Designing a minibinder against FabZ

The target, the 3-hydroxyacyl-ACP dehydratase FabZ from Paenibacillus: MNEIYSLLEQRPPFLFLDKLLELEEGVYAKAVKNISMNEPFFSGHFPRQPIMPGALIMEAAAQLCAVVMGRADEQPDKLPVLIKVELMKFLKPVVPGDRLELEARLLSGTPSLAKFSVEGFVEGRKATNGILVFSFI

The starting design, a 90-residue helical minibinder: SRIEEDIEDMSWFIDQIASGDEEKREEAKAFALNQIESGEAELYDGGSIADMAIRLAERPEYLERQFKDEESRRVFLEAVAEYREAKANR

Co-folded model of the target and the binder:
């Protein structure tokens, strides 16, 4: 069974993590998304020049934050909801053939909020970074 | 340091300019320019590729370490000049 399936509710085609590389629950995680020419979003973004949408890179990072949170120690009927994006930057286009390596680290948390630092790399070059804030509902 | 963090953050951009490949250079220059023209770069609060490139251009010792060949340095500085003009026109 795919390890990620036990950690996330999302499923293909809205699951943007292929493989978990590292996990220290409540601290940080690292994962991979392989970017294929066959990704369904390339048909519309863009037909002449496939570039992974920044919004989907952000969604992949958000899913990794959920992996870090684990939710094992939380109320089981509450879900993390992304409520704020701070300083999110896209520093390289992410394209077919790329192996996007994502990292997420918990910066601070309260019973009602969690704040994460996220980064994404392709072949050691930073493609994105930002700060994501979650609430529990 | 700030300049070393900038260099790390824009390492893809630096690699494209240093490659000697005209298509890679144009892609990288256009990517950063499009961020200025769309208004996205302003949201980065001084952390856009254009902002980092402008700062690197003001530090000759660091610029020379990143671009050892004269042509790549010239291409980089031309991009910086374009970014300064584009930012001034916003």
């Amino acid at each position: 069974m795919n390890e990620i399936y036990s950690l996330l509710e999302q499923r293909p085609p809205f699951l943007f993590l292929d493989k978990l590389l590292e996990l220290e629950e409540g601290v940080y995680a690292k994962a991979v998304k392989n970017i294929s020419m066959n990704e369904p979003f390339f048909s519309g973004h863009f037909p002449r020049q496939p570039i992974m949408p920044g919004a989907l890179i952000m969604e992949a990072a958000a899913q990794l934050c959920a992996v870090v949170m684990g939710r094992a120690d939380e109320q089981p009927d509450k879900l993390p909801v992304l409520i704020k994006v701070e300083l999110m930057k896209f520093l390289k286009p992410v394209v077919p053939g790329d192996r996007l390596e994502l990292e997420a680290r918990l910066l601070s948390g309260t019973p009602s909020l969690a704040k994460f630092s996220v980064e994404g790399f392709v072949e050691g070059r930073k493609a994105t970074n930002g700060i994501l804030v979650f609430s529990f509902i | 340091s700030r300049i070393e963090e900038d260099i790390e953050d824009m390492s893809w951009f630096i690699d494209q300019i240093a490659s000697g490949d005209e298509e890679k250079r144009e892609e990288a220059k256009a990517f950063a320019l499009n961020q200025i023209e769309s208004g996205e770069a302003e949201l980065y609060d001084g952390g856009s590729i254009a902002d980092m490139a402008i700062r690197l251009a003001e530090r000759p010792e660091y610029l020379e370490r990143q671009f050892k060949d004269e042509e790549s340095r010239r291409v980089f500085l031309e991009a910086v000049a374009e970014y300064r003009e584009a930012k001034a026109n916003r």

Every structure and binding outcome here is computed; nothing is measured.

The site centres on target K89, F90, L91, K92 and P93, a loop mixing nonpolar surface with positive charge, and extends to target R125 and K126. On binder helix 1, D9 forms salt bridges with target K89 and K126, D15 pairs with target R125, and W12 lies against target K92, P93 and R125. Binder F31 covers the loop and I49 rests on its L91. Binder Q35 and Y44 hydrogen-bond to the backbone of target F90, and the backbone of binder G47 bonds to target K89. Each variant is built from the best design so far, the working design, and compared with it.

1. If we introduce E27→Y + E40→M, we see looser predicted binding. On helix 2, E27 only grazes target P93, whereas tyrosine lies against both Q49 and P93. On helix 3, M40 loses the glutamate's light touch on target F90, and binder G47 loses its bond to target K89. These losses may outweigh the added packing, and we keep the starting design.

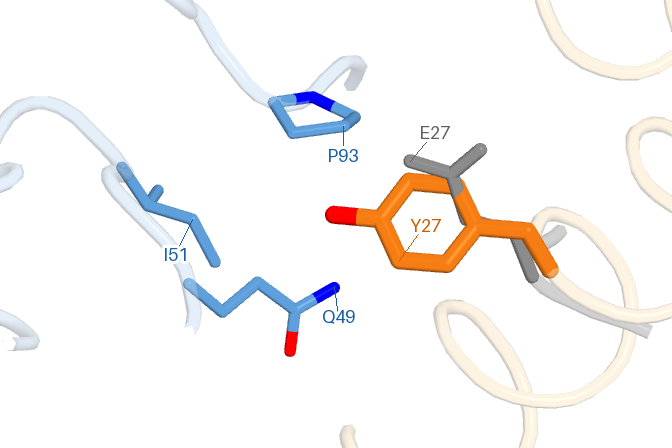
Binder E27→Y beside target Q49, I51 and P93, with the old side chain gray, the new one orange and target residues blue. These views use one predicted model apiece and draw its polar contacts as dashes; the text goes by what most predictions agree on, which may be fewer bonds.

2. For D9→E + V75→A, predicted affinity is sharply down. D9 had bridged two target lysines, while V75 on helix 6 had no stable contact. The variant cannot be placed reliably on the target, so its contacts offer no explanation.

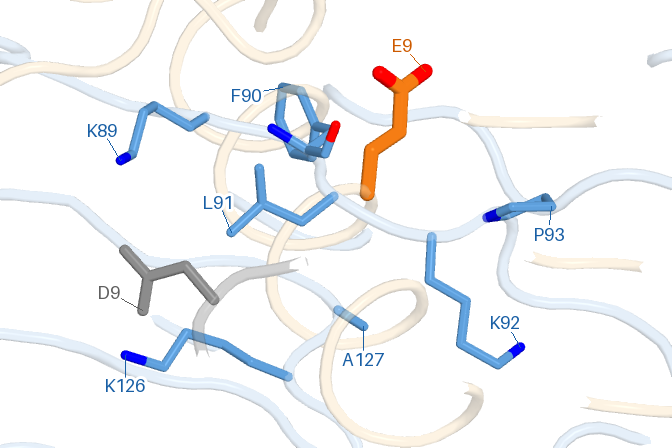
D9→E with target K89, F90, L91, K92, P93, K126 and A127, the variant overlaid on the earlier pose.

3. Within the binder, N34→E + E40→D leaves predicted affinity about the same. E34 on helix 2 newly brushes target F46, and the shorter D40 no longer reaches target F90. Binder Y44 gains packing on that F90, while D9 and S11 let go of target K126 and R125, respectively. The changes may cancel, and neither mutation is kept.

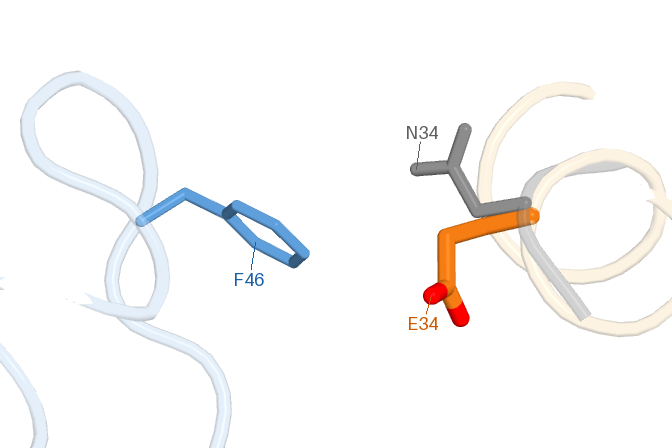
N34→E near target F46, the old binder overlaid on the new pose.

4. The modelled affinity of Q35→D + Y44→N trails that of the working design. Both positions, on helices 2 and 3, lose their hydrogen bonds to the backbone of target F90, though N44 still leans on target K89. Shorter side chains plausibly fail to reach, but we cannot divide the cost between them.

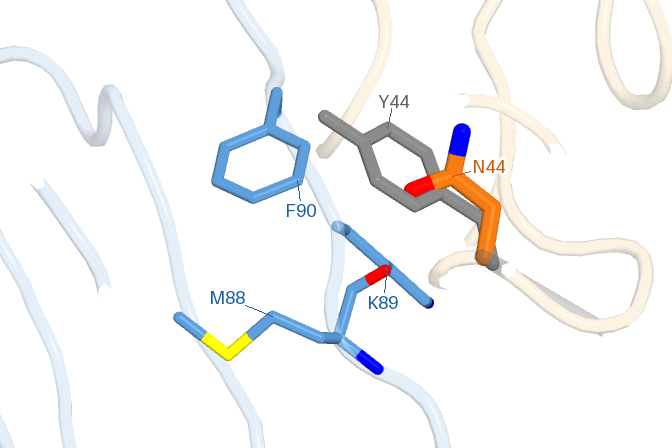
Y44→N with target M88, K89 and F90, the old binder overlaid on the new pose.

5. With E27→Y + G47→P, we see tighter predicted binding. Y27 lies against target Q49, I51 and P93, and P47, in the loop after helix 3, trades a backbone bond to target K89 for packing. Binder Y44 now reaches target M58 and M88 and pairs with the M88 backbone. Y27 also appeared in the weaker variant 1, so proline's stiffening of the loop is an attractive explanation, though untested alone. This becomes the working design.

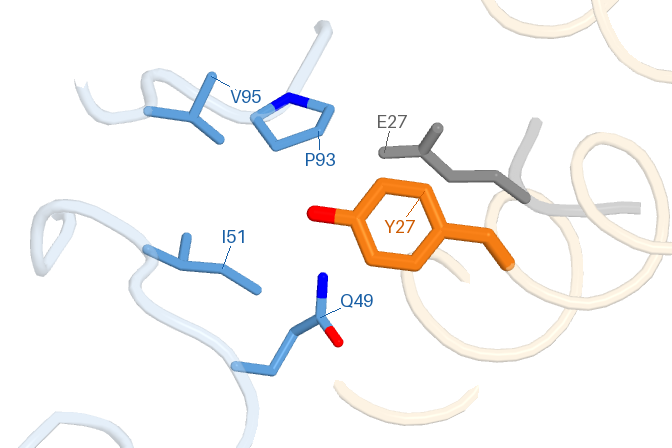
E27→Y with target Q49, I51, P93 and V95.

6. For I17→L + D45→G, computed affinity is essentially flat. Position 17 on helix 1 has no lasting target contact either way. In the binder loop, D45 had rested on target E86 and paired with the L87 backbone; glycine only skims target L87 and M88. The D45 contacts seem dispensable here, but the working design stays.

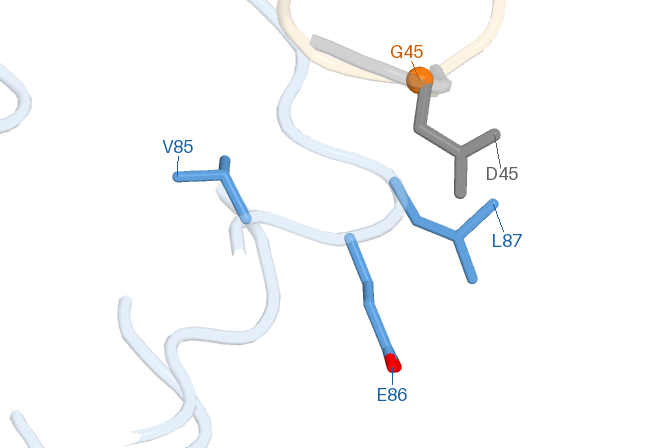
D45→G with target V85, E86 and L87.

7. The D9→E + W12→D change greatly decreases predicted affinity. E9 keeps the salt bridge to target K89, loses K126 and hydrogen-bonds to N129. D12 pairs with target R125 and still meets K92, but leaves P93. New polar contacts probably cannot replace the broad tryptophan ring, although E9, also present in variant 2, may share the blame.

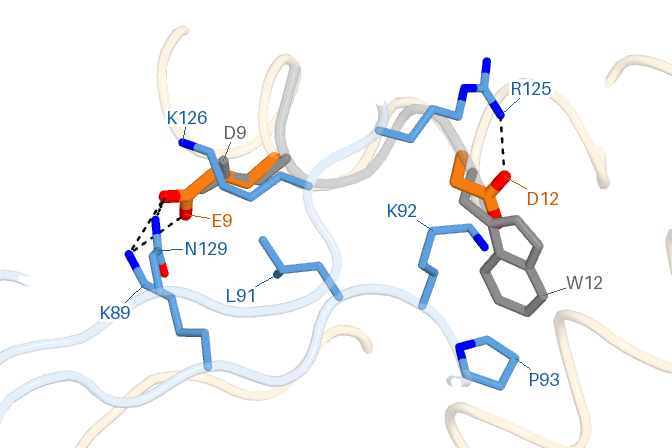
D9→E + W12→D with target K89, L91, K92, P93, R125, K126 and N129.

8. The expected affinity of F31→L + P47→A falls far below that of the working design. F31 on helix 2 had covered target K92 and P93, and P47 had met target K89. No dependable complex emerges, so lost aromatic surface and a looser loop remain conjectures.

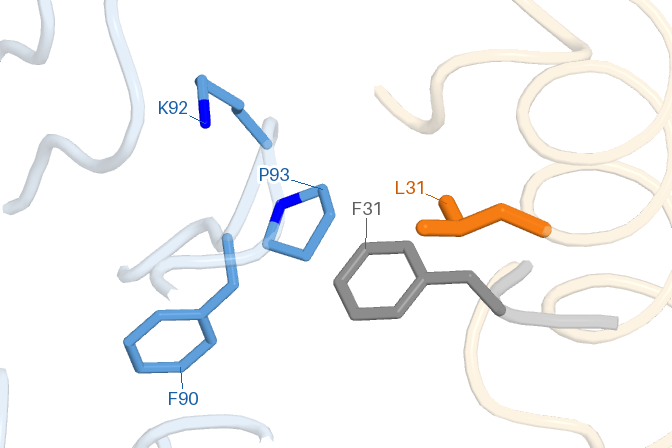
F31→L with target F90, K92 and P93.

9. If we introduce D15→A + D45→H, predicted binding holds roughly steady. Alanine gives up the salt bridge to target R125, which instead bonds to the backbone of binder S11. H45 lies against target E86 and L87 without the backbone pairing. The lost contacts appear replaceable, and neither mutation is carried forward.

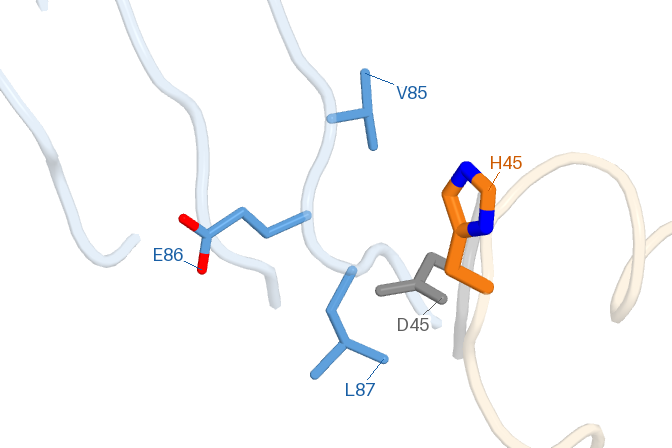
D45→H with target V85, E86 and L87.

10. For Y27→H + D45→L, predicted affinity is down. Histidine exchanges packing on target Q49, I51 and P93 for a hydrogen bond to Q49. Leucine loses the backbone pairing and only grazes target V85, E86 and L87. Since glycine and histidine were tolerated at 45, that lost pairing alone is an unlikely cause; a poorly buried leucine or H27 could be responsible.

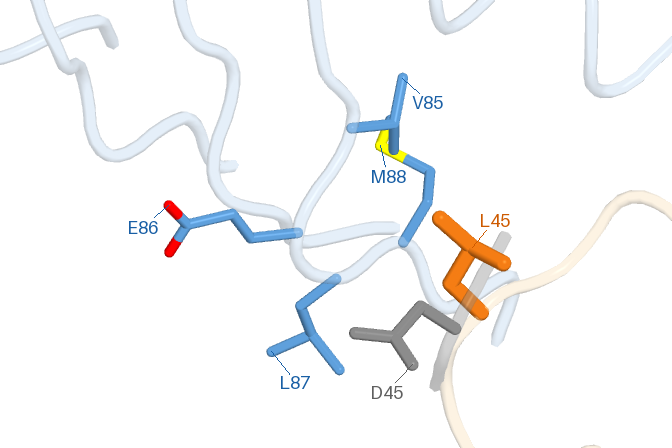
D45→L with target V85, E86, L87 and M88.

11. Within the binder, S11→I + D45→G severely lowers modelled affinity. S11 on helix 1 had only brushed target R125, D45 had held target E86 and L87, and the variant has no trustworthy placement. G45 was tolerated in variant 6, so suspicion falls on the branched, nonpolar I11, or on the combination.

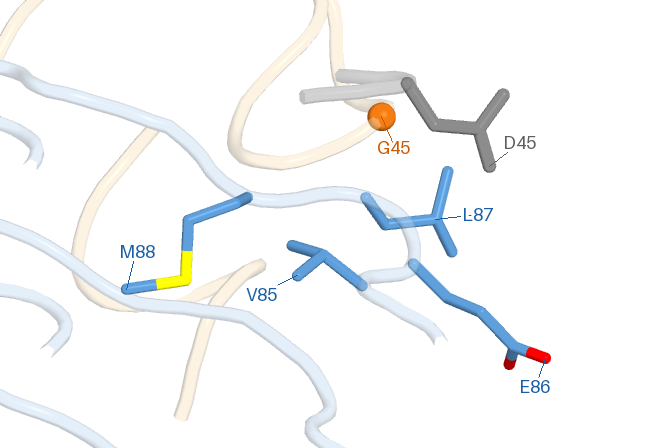
D45→G with target V85, E86, L87 and M88, the variant overlaid on the earlier pose.

12. The predicted affinity of D9→T + Q35→F lags far behind that of the working design. Threonine lacks the charge that paired with target K89 and K126, and a phenyl ring cannot replace glutamine's bond to the target F90 backbone. Either could matter, but the modelled complex is too uncertain to tell.

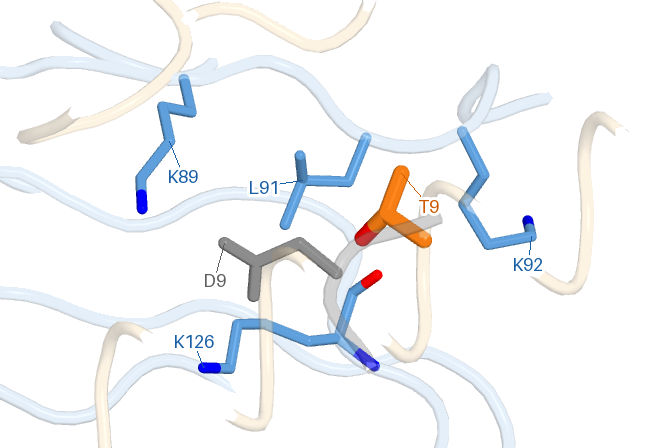
D9→T with target K89, L91, K92 and K126, the variant overlaid on the earlier pose.

13. With Q35→W + G46→I, we see much looser predicted binding. Both new side chains press on target F90, where Q35 had made a hydrogen bond; loop residue G46 had merely skimmed target L87, M88 and K89. Binder Y44 loses its packing and backbone pairing with target M88, and D9 loses target K126, although binder E5 gains a salt bridge to target K89. Added bulk may pry the binder loop away.

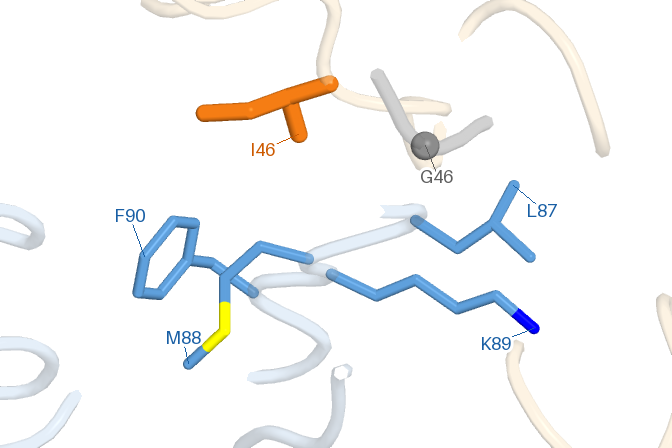
G46→I with target L87, M88, K89 and F90.

14. For S11→D + Y44→F, computed affinity is up. D11 turns a faint contact with target R125 into a salt bridge, and binder D15 adds packing there. F44 keeps target M58, M88 and F90 and adds A55, retaining the backbone bond to M88 but not to L87. This nonpolar pocket plausibly prefers a ring without a hydroxyl, though either mutation may contribute. Both enter the working design.

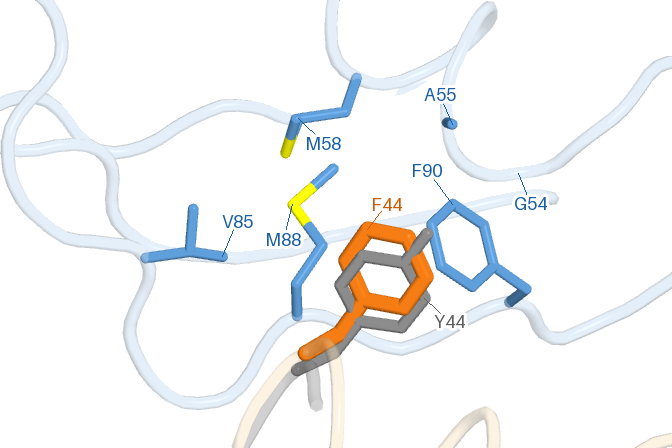
Y44→F with target G54, A55, M58, V85, M88 and F90.

15. The D11→S + Y27→D change increases predicted affinity. Restoring serine removes position 11's salt bridge to target R125, and D27 only brushes target Q49, where tyrosine had covered Q49 and P93. Binder D9 also loses target K126, and D15 its packing on R125. The contacts do not explain the gain, but they suggest that neither D11 nor Y27 is essential. This becomes the working design.

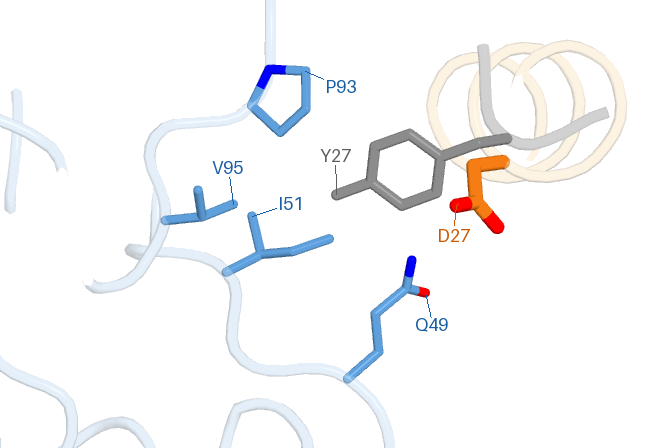
Y27→D with target Q49, I51, P93 and V95.

16. The expected affinity of G46→R + I49→T falls far short of the working design's. Where glycine made little contact, arginine lies along target L87, M88 and K89 and bonds to the M88 backbone. On helix 4, T49 gives up target L91 and just grazes F90. The binder shifts, and its F44 loses the backbone pairing with target M88. As in variant 13, bulk at 46 may displace better contacts, though losing I49 could also matter.

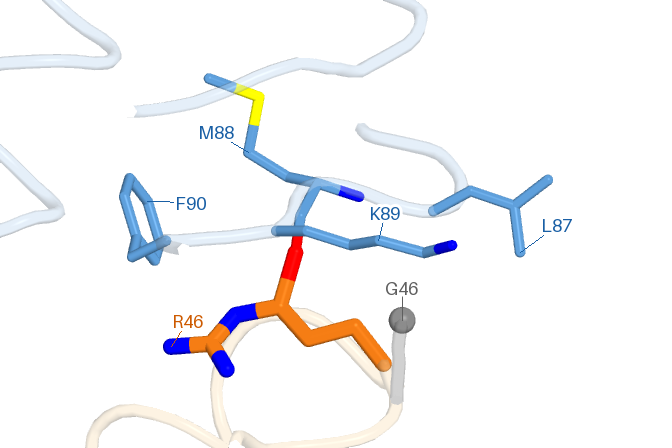
G46→R with target L87, M88, K89 and F90.

The best design is variant 15, which carries E27→D + Y44→F + G47→P relative to the start. It is predicted to bind far better than the starting design, with a confidently modelled interface.

Its sequence: SRIEEDIEDMSWFIDQIASGDEEKREDAKAFALNQIESGEAELFDGPSIADMAIRLAERPEYLERQFKDEESRRVFLEAVAEYREAKANR

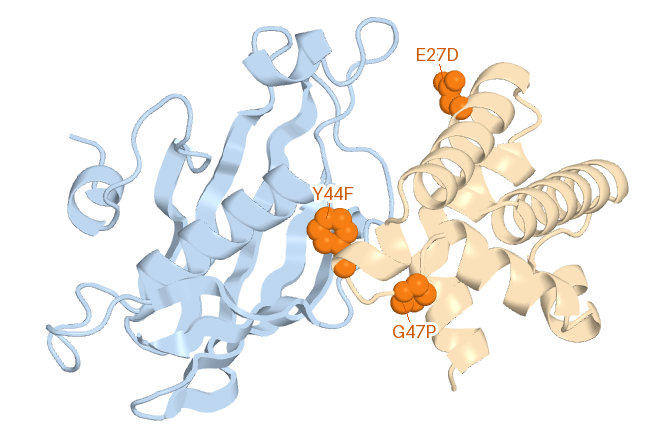
The final complex, with the target pale blue, the binder pale orange and side chains that differ from the start as orange spheres.

The predictions favor a binder that covers the target's nonpolar surface and pairs with its exposed backbone. They favor phenylalanine at binder position 44, seated among target A55, M58, M88 and F90 and backbone-bonded to M88, followed by glycine at 46 and proline at 47. They also favor keeping the binder's aromatic W12 and F31 over target K92 and P93, the short acid D9 at target K89, Q35 bonded to the target F90 backbone, and nonpolar I49 on target L91. Because the mutations come in pairs, these assignments are inferences.

Binder positions 15 and 45 tolerate some substitution, position 27 can be a small acid with little contact, and salt bridges to target R125 and K126 appear optional. The predictions disfavor bulk at binder 35 or 46, isoleucine at 11, replacing D9, and removing the rings at 12, 31 or 44. Extra contacts are a poor trade when they cost the backbone pairing with target M88.